# Minibinder design review: the DUF4364 domain-containing protein from Eubacteriales

Target sequence: MTELFNTPFETSLRVLLTLRVFGEDMTLDKIAAADFITIYARDFGIAAYNLNGNNGFSFSEATSKRTLVGKALKQLVLNRLVTATQNRSGFTYEITAQGAQVCDELTSDYTEEYIALSQTVYKYLHGKSEIVILSEINKKAICGKEE

Starting binder: SSEVQKLLSILFRAFDAAISLYRKLKKKKDDDDDDDEEFMEAYKEIKEMLEDLTESIEKLAEKDDDDDEDEIKDLMKQAKVLGKKIKELEKMLN

Predicted structure:
């Protein structure tokens, strides 16, 4: 079974957790990539399992999740859980104190698992450029789709 | 506003709890399909409530209107009903 909450709200939770773990300004594309790698960590070879038990992801799913990340960030900024900063190349996003407090109040096994996987993803992505990270996502999506 | 952030905190905790319970269901050996069907129906109801509340909060945040006190109180009531439904969902696993 796939996850039942395929909505911006579910994505909002994961985006907030990603920003909490990474603790830095991030572009939309980097946030989306980090979240995808966290969910599909086994498919990327960095964990023993995928968070939601999915059988990998498709190109269509990767595209849809990026759109959901964009909608989630809009909502999180409007509600002051995330701050957007305009740069020459677009926007970057950083968690606020209130957003961090929301994350720290979450105590379920799901949140604990997501955070643990996200921390591993943070180390995996350390020192990689955004272009390299996005290329890795696209390669996985394209290979799956060609079947 | 501060009240909208409290609503969002309640919703995030409700979603976090609901997902955790769903994952517990998926880990169980399937001994009774009727229990799984009842659980999934209740879970889908919780999903619909979360979606409706999230949409209402989004519209509220875009308005940023002081006249929204009654709407916020109504949304807080709905969030509390959601919490009760989460507890009912938890009982289905016990």
């Amino acid at each position: 079974m796939t996850e039942l909450f395929n909505t911006p709200f579910e994505t909002s939770l994961r985006v907030l957790l990603t920003l909490r773990v990474f603790g830095e300004d991030m572009t939309l594309d980097k946030i989306a990539a980090a979240d995808f790698i966290t969910i599909y960590a086994r498919d990327f070879g960095i964990a023993a399992y995928n968070l939601n038990g999915n059988n990998g992801f498709s190109f269509s799913e990767a595209t849809s999740k990026r759109t959901l990340v964009g909608k989630a960030l809009k909502q999180l900024v409007l509600n002051r859980l995330v701050t957007a900063t305009q740069n020459r190349s677009g926007f970057t996003y950083e968690i606020t104190a209130q957003g961090a407090q929301v994350c720290d109040e979450l105590t379920s096994d799901y949140t604990e698992e997501y955070i643990a996987l996200s921390q591993t993803v943070y180390k995996y992505l350390h020192g990689k450029s955004e272009i390299v990270i996005l290329s890795e996502i696209n390669k996985k999506a394209i290979c799956g789709k060609e079947e | 506003s501060s009240e909208v952030q409290k609503l969002l905190s309640i919703l995030f905790r409700a979603f976090d709890a609901a997902i955790s319970l769903y994952r517990k269901l998926k880990k169980k050996k399937d001994d009774d399909d009727d229990d799984d069907e009842e659980f999934m129906e209740a879970y889908k109801e919780i999903k619909e409530m979360l979606e409706d509340l999230t949409e209402s909060i989004e519209k509220l945040a875009e308005k940023d209107d002081d006249d929204d006190e009654d709407e916020i109180k109504d949304l807080m009531k709905q969030a509390k009903v959601l919490g009760k439904k989460i507890k009912e969902l938890e009982k289905m696993l016990n």

Every structure and binding outcome described here was computed, and none was measured in an experiment.

## Binder helix 1 and the surface around target F9

The first mutant, F15V/K26R, gave a predicted gain over the starting design, and both edits were kept. Binder F15 had rested against target F9, E10 and L13; the smaller valine touched F5, F9 and E10. Binder K26 had only grazed target M1, and arginine found no lasting partner. Binder F12 and I19 picked up target L81 and E10, respectively, so removing a bulky ring may have let the helix settle, although neither edit was tested alone.

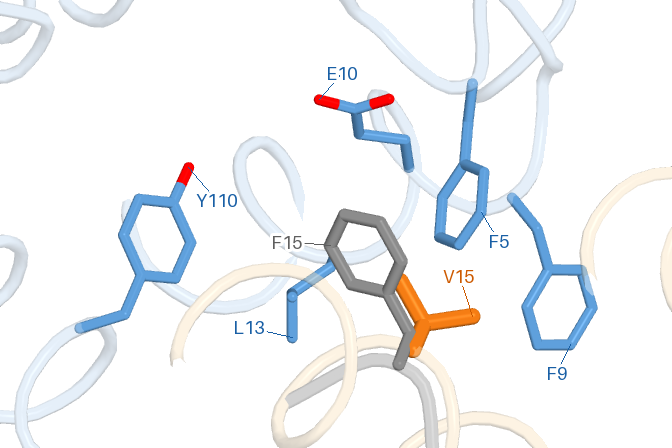
F15V, with the old side chain in gray, the new one in orange, and target F5, F9, E10, L13 and Y110 in blue. Each close-up shows one of several predicted models, with close polar atoms joined by dashes; the text follows the consensus of the predictions, so the two can differ.

Adding F12Y/R23M/T54A raised predicted affinity again, making this the best design so far. Binder Y12 stayed against target S12, L13, L81 and V102, without the phenylalanine's contacts to F9 and L16. Binder R23 had formed a salt bridge with target E113 and a hydrogen bond to the L51 backbone. Methionine instead lay against target F5, N52 and Y110, while binder K27 took over the bridge. Binder A54 retained target F9. A flexible, nonpolar side chain plausibly suited the aromatic surroundings of position 23, but its share of the gain was not isolated.

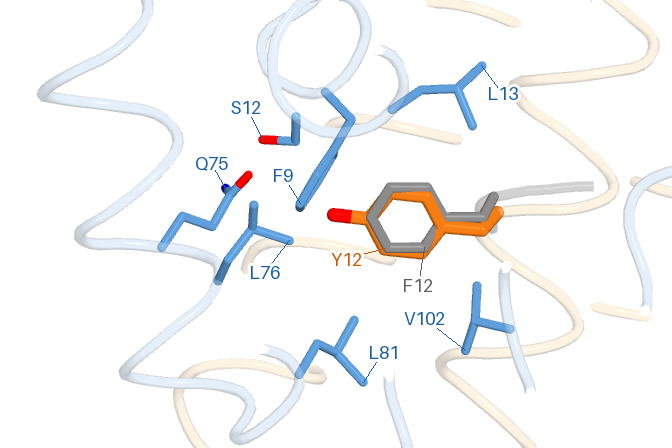
F12Y among target F9, S12, L13, L81 and V102.

L11K/V15Y produced a predicted loss and was dropped. Binder L11 had no stable contact, and lysine only brushed target N79. At binder position 15, tyrosine kept the valine's contact with target F9 but lost L13. Together with the first mutant, this suggested that an aromatic ring fitted less well there, though a new charge near a nonpolar patch could also have contributed.

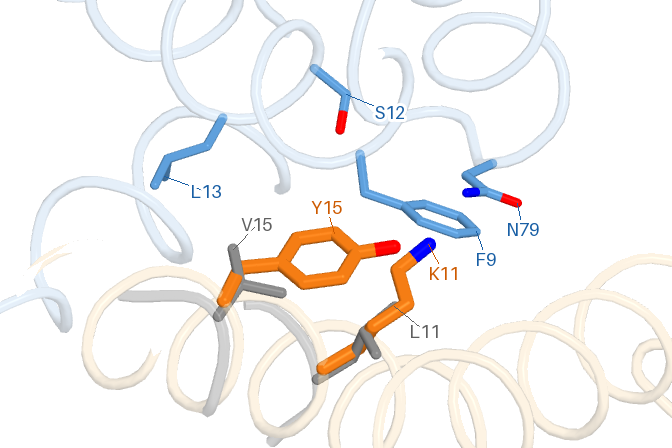
V15Y and L11K beside target F9, S12, L13 and N79.

With L11I/I19M, predicted affinity was higher, and both edits were carried forward. Binder I11 reached target F9, which leucine had not steadily touched, while M19 kept the isoleucine's partners, target F5, E10 and Y110. Nearby, binder L8 moved from target L81 to F9, and binder Y12 gained target L16 and a hydrogen bond to target S12. These changes in shape seem to have improved the fit around F9 while keeping the surface nonpolar.

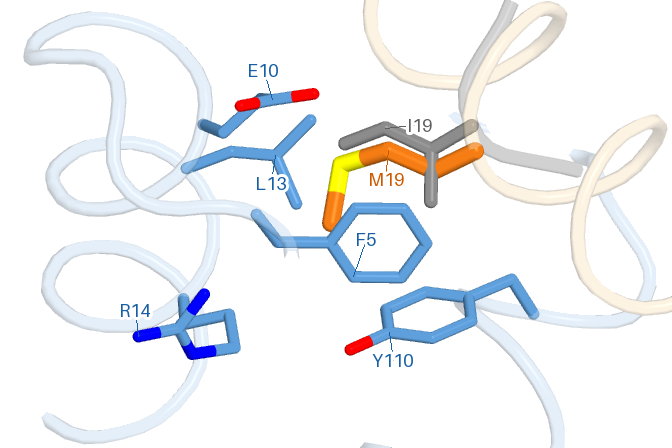
I19M with target F5, E10, L13, R14 and Y110.

## The target's N-terminal loop

Y43L/I57V had lower predicted affinity than the best design so far and was not kept. On helix 2, binder Y43 had leaned on target F5 and hydrogen-bonded to E10. Leucine, shorter and without a hydroxyl, did neither and merely skimmed target L4. Binder V57 still touched target F9, so the missing tyrosine contacts offered the more obvious explanation.

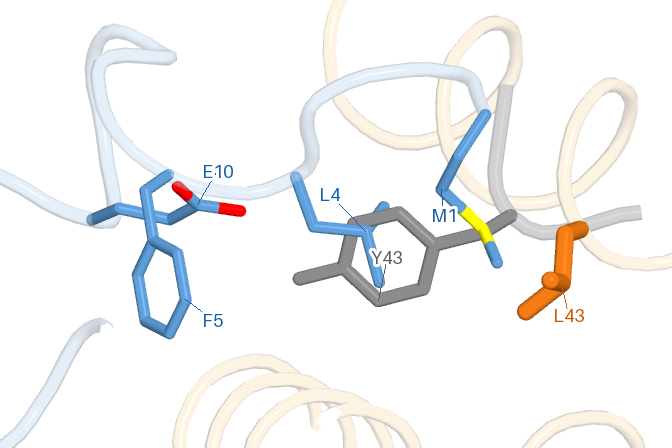
Y43L near target M1, L4, F5 and E10.

The mutant Y22H/Y43L was also a predicted loss. Binder H22 kept the tyrosine's contacts with target L4 and F5, added E3, and hydrogen-bonded to the backbone of T2 and L4. Binder L43 reached target L4 and F5 this time but could not bond to E10. The new hydrogen bonds were not enough to improve the design, and the edit shared with the previous mutant pointed toward a role for binder Y43.

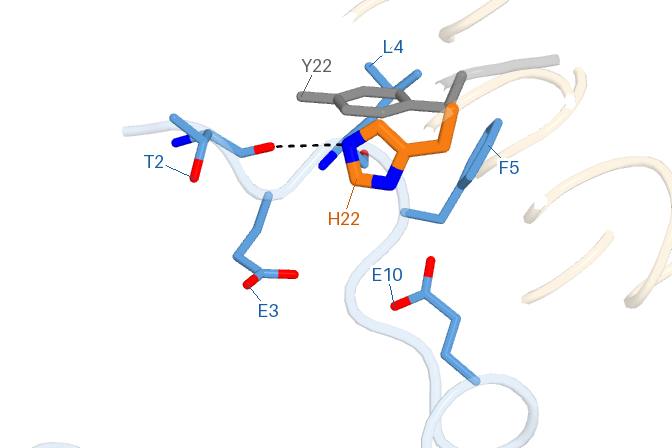
Y22H alongside target T2, E3, L4, F5 and E10.

## The pocket at target S12 and the stretch from E105 to T111

Y12F/L50V caused a large predicted loss. Without its hydroxyl, binder residue 12 gave up the hydrogen bond to target S12 and the contact with L81, although the ring kept its other neighbors. Binder V50 touched target F9, as leucine had. The missing bond was a plausible cost, but a shorter side chain at position 50 may also have loosened the binder's own packing.

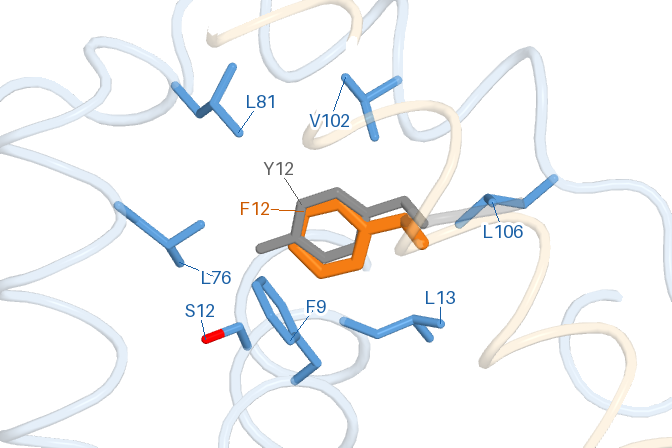
Y12F surrounded by target F9, S12, L13, L81 and V102.

Predicted affinity fell sharply with D16N/E58D. Binder D16 had hydrogen-bonded to the backbone of target T107 and S108 and to the side chains of S108 and T111. Asparagine preserved much of this but lost the T107 bond. A carboxylate accepts hydrogen bonds through both oxygens, which probably suited this cluster of donors better than an amide did. Binder position 58 made only glancing contact before and after.

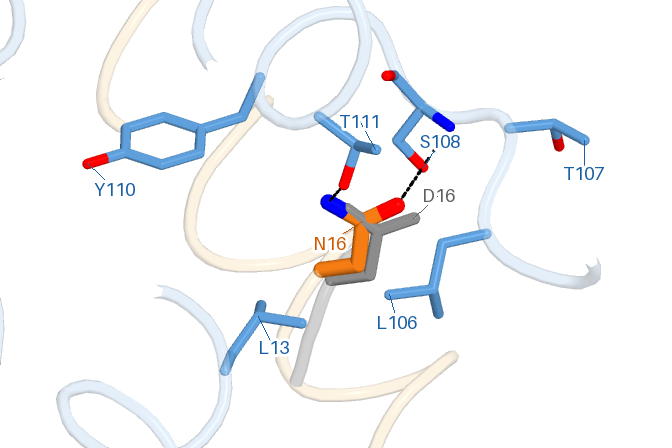
D16N against target L106, T107, S108, Y110 and T111.

For V4Y/I11V/S20A, the result was a predicted loss. Binder Y4 made a hydrogen bond to target N79 where valine had no steady partner, V11 still met target F9, and position 20 stayed at the fringe of target S108 and Y110. Elsewhere, binder L8 left target F9 and binder Y12 lost its bond to target S12. Those indirect changes may have outweighed the new contact.

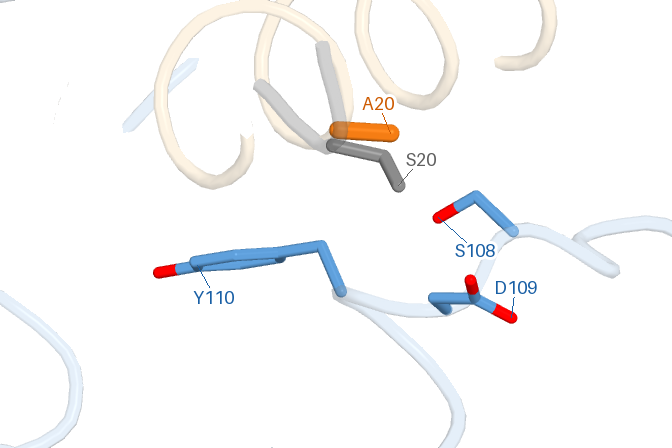
S20A next to target S108, D109 and Y110.

R13Y/E58Q left predicted affinity much lower. Binder R13 had formed a salt bridge with target E105, whereas the neutral tyrosine only brushed E105, L106 and T107. Binder Q58 remained as loosely associated with target L78 as glutamate had been. Losing the charge pair was the likelier cause, and a new bridge from binder K24 to target D109 did not rescue the mutant.

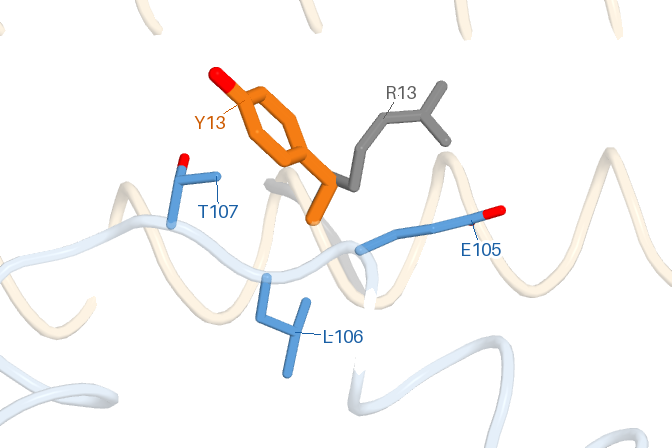
R13Y facing target E105, L106 and T107.

S20A/E58V brought a predicted loss. Binder position 20 still skimmed target S108, D109 and Y110, and V58 lightly touched target Q75 as well as L78. The contacts did not explain this result.

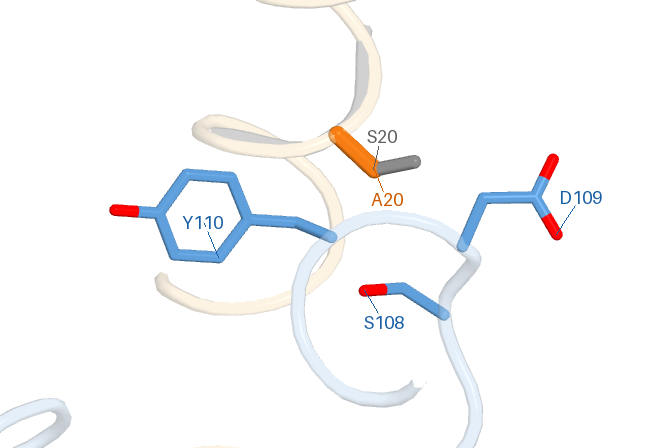
S20A with target S108, D109 and Y110 nearby.

A large predicted loss followed Y12I/V15K. Binder I12 touched only target V102 and L106, abandoning the tyrosine's contacts with F9, S12, L13, L16 and L81. Binder K15 kept target F9 and L13, lost E10, and hydrogen-bonded to S12 and the F9 backbone. An underfilled pocket and a charge partly shielded from water could each have cost more than these bonds returned.

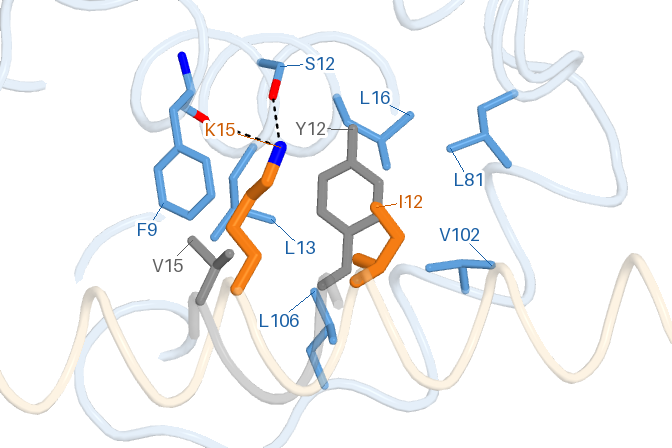
Y12I and V15K among target F9, S12, L13, V102 and L106.

Y12F/A18G lowered predicted affinity. Phenylalanine at binder position 12 again lacked the bond to target S12 and the contact with L81. Binder A18 had no steady partner, and glycine, which tends to destabilize helices, just grazed target L4 and F5. Both mutants containing Y12F thus argued for tyrosine, while the different sizes of their losses suggested that the accompanying edits mattered too.

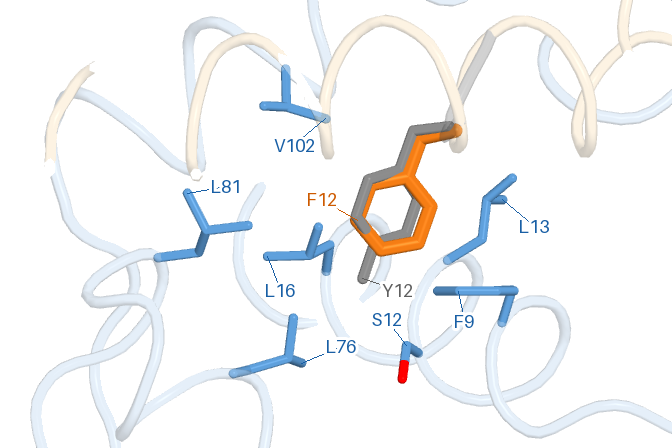
Y12F with target F9, S12, L13, L16, L81 and V102.

## The rim around target N79

With L8A/E58R, predicted affinity was far below that of the best design so far. Binder L8 had spanned target F9 and N79, and alanine held neither. Binder R58 lost even the glutamate's faint contact with target L78. The hydrogen bonds from binder Y12 and Y43 also disappeared, suggesting a disturbance that spread beyond the edited sites.

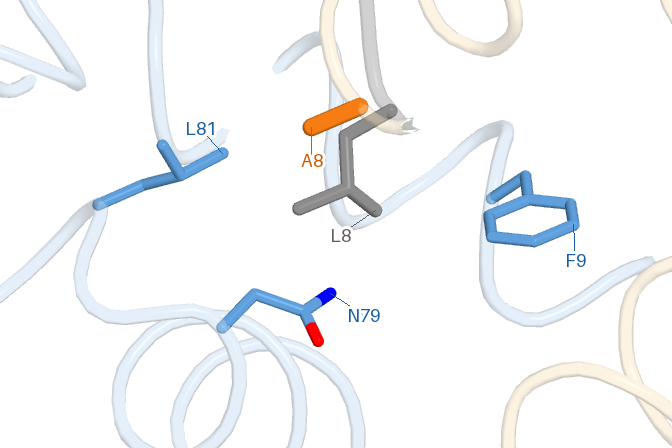
L8A near target F9, N79 and L81.

V4Y/D70E/Q78D came out as a predicted loss. Binder Y4 again bonded to target N79, and again binder L8 lost target F9, this time along with binder L50. Positions 70 and 78, on binder helix 3, had no stable target contact before or after, so any effect from them was presumably indirect. Reaching N79 from position 4 had not been enough in either mutant.

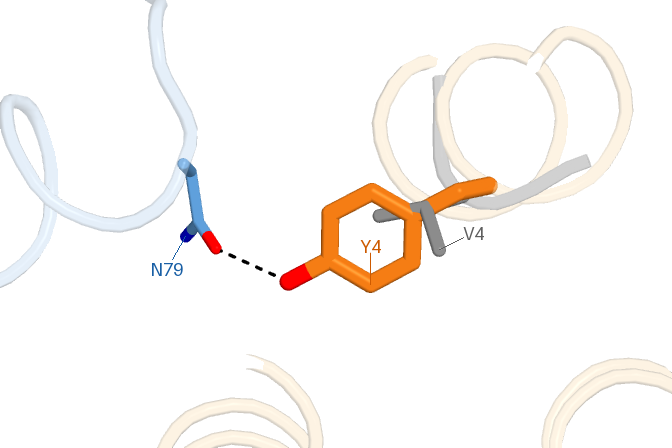
V4Y beside target N79.

Predicted affinity was lower for I57V/K59S/L82A as well. Binder I57 had rested on target F9, but here valine only brushed N79. Binder positions 59 and 82 stayed out of the interface. Thinner packing around F9 may have contributed, although V57 had kept that contact in an earlier mutant, and L82A could have weakened the helical bundle itself.

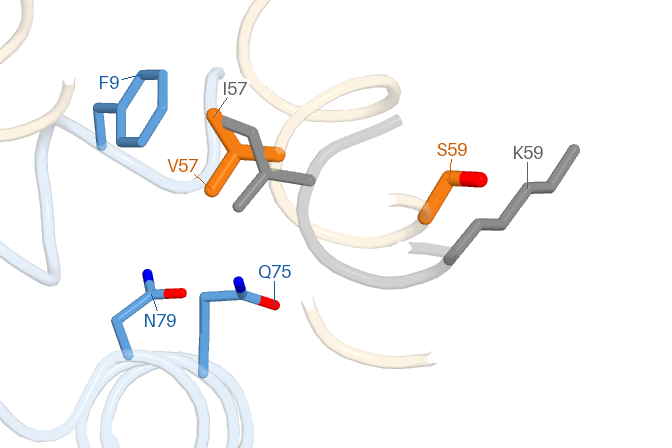
I57V and K59S with target F9, Q75 and N79.

## The target's S108 loop and the adjoining pocket

D16Y/S20I/Y43I gave a large predicted loss. The binder could not be placed reliably on the target, so no new contacts could be assigned. The edits removed the groups through which binder D16 had bonded to the target's S108 loop and binder Y43 to target E10, and added bulk at the lightly touching position 20. Crowding against the loop was possible but remained a conjecture.

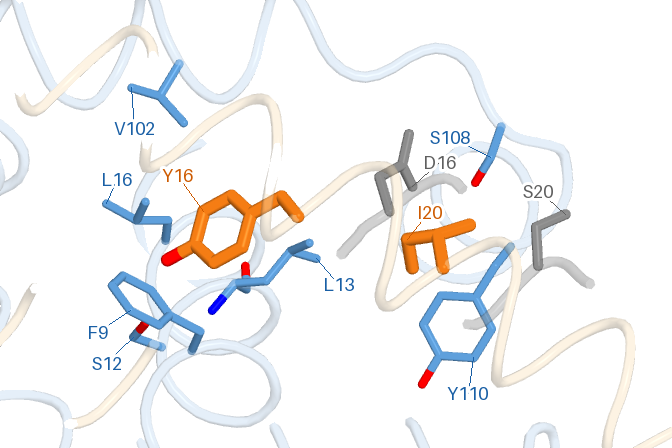
D16Y and S20I, with the mutant laid onto the earlier design's pose, near target L13, V102, S108 and Y110.

Y12L/E58R made predicted affinity much lower. Binder L12 retained target F9 and L13 but lost S12, L16, L81 and V102, and binder R58 again found no partner in place of target L78. Like isoleucine, leucine appeared unable to fill the space occupied by the tyrosine ring, though E58R had featured in another large loss and could have shared the blame.

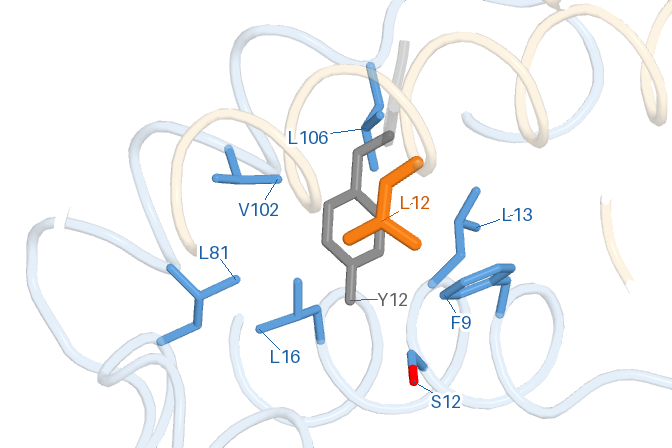
Y12L amid target F9, S12, L13, L16, L81 and V102.

## The whole interface

The best design overall was the fourth mutant, which carried L11I/F12Y/F15V/I19M/R23M/K26R/T54A and showed a large predicted gain over the start.

Final binder: SSEVQKLLSIIYRAVDAAMSLYMKLRKKKDDDDDDDEEFMEAYKEIKEMLEDLAESIEKLAEKDDDDDEDEIKDLMKQAKVLGKKIKELEKMLN

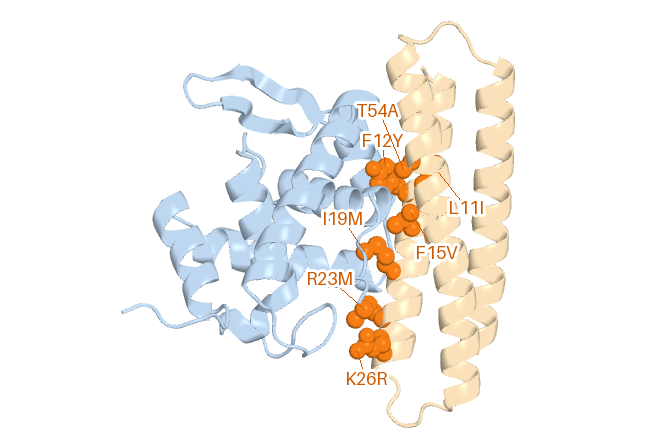
The final complex, with the target in pale blue, the binder in pale orange, and side chains that differ from the start as orange spheres.

The predictions favored a binder whose first helix covered the target's nonpolar patch and anchored itself with polar side chains. Binder position 12 did best as tyrosine, filling the pocket lined by target L13, L16, L81 and V102 and bonding to S12. Aspartate at binder position 16 suited the donors of target T107, S108 and T111, and arginine at position 13 paired with target E105.

Around these anchors, the models favored aliphatic side chains against target F9, supplied by binder L8, I11, V15, L50, A54 and I57. Binder M19 and M23 covered target F5 and Y110, binder Y22 lay on target L4 and F5, and binder Y43 combined packing on F5 with a hydrogen bond to target E10.

The predictions argued against an aliphatic residue at binder position 12, a large or charged one at 15, shortening L8 or I57, and replacing R13, D16 or Y43. Extra hydrogen bonds at the edges, from binder position 4 or 22, came with no net predicted gain, nor did any replacement of binder E58. Because every mutant combined edits, these preferences for individual positions remained inferences.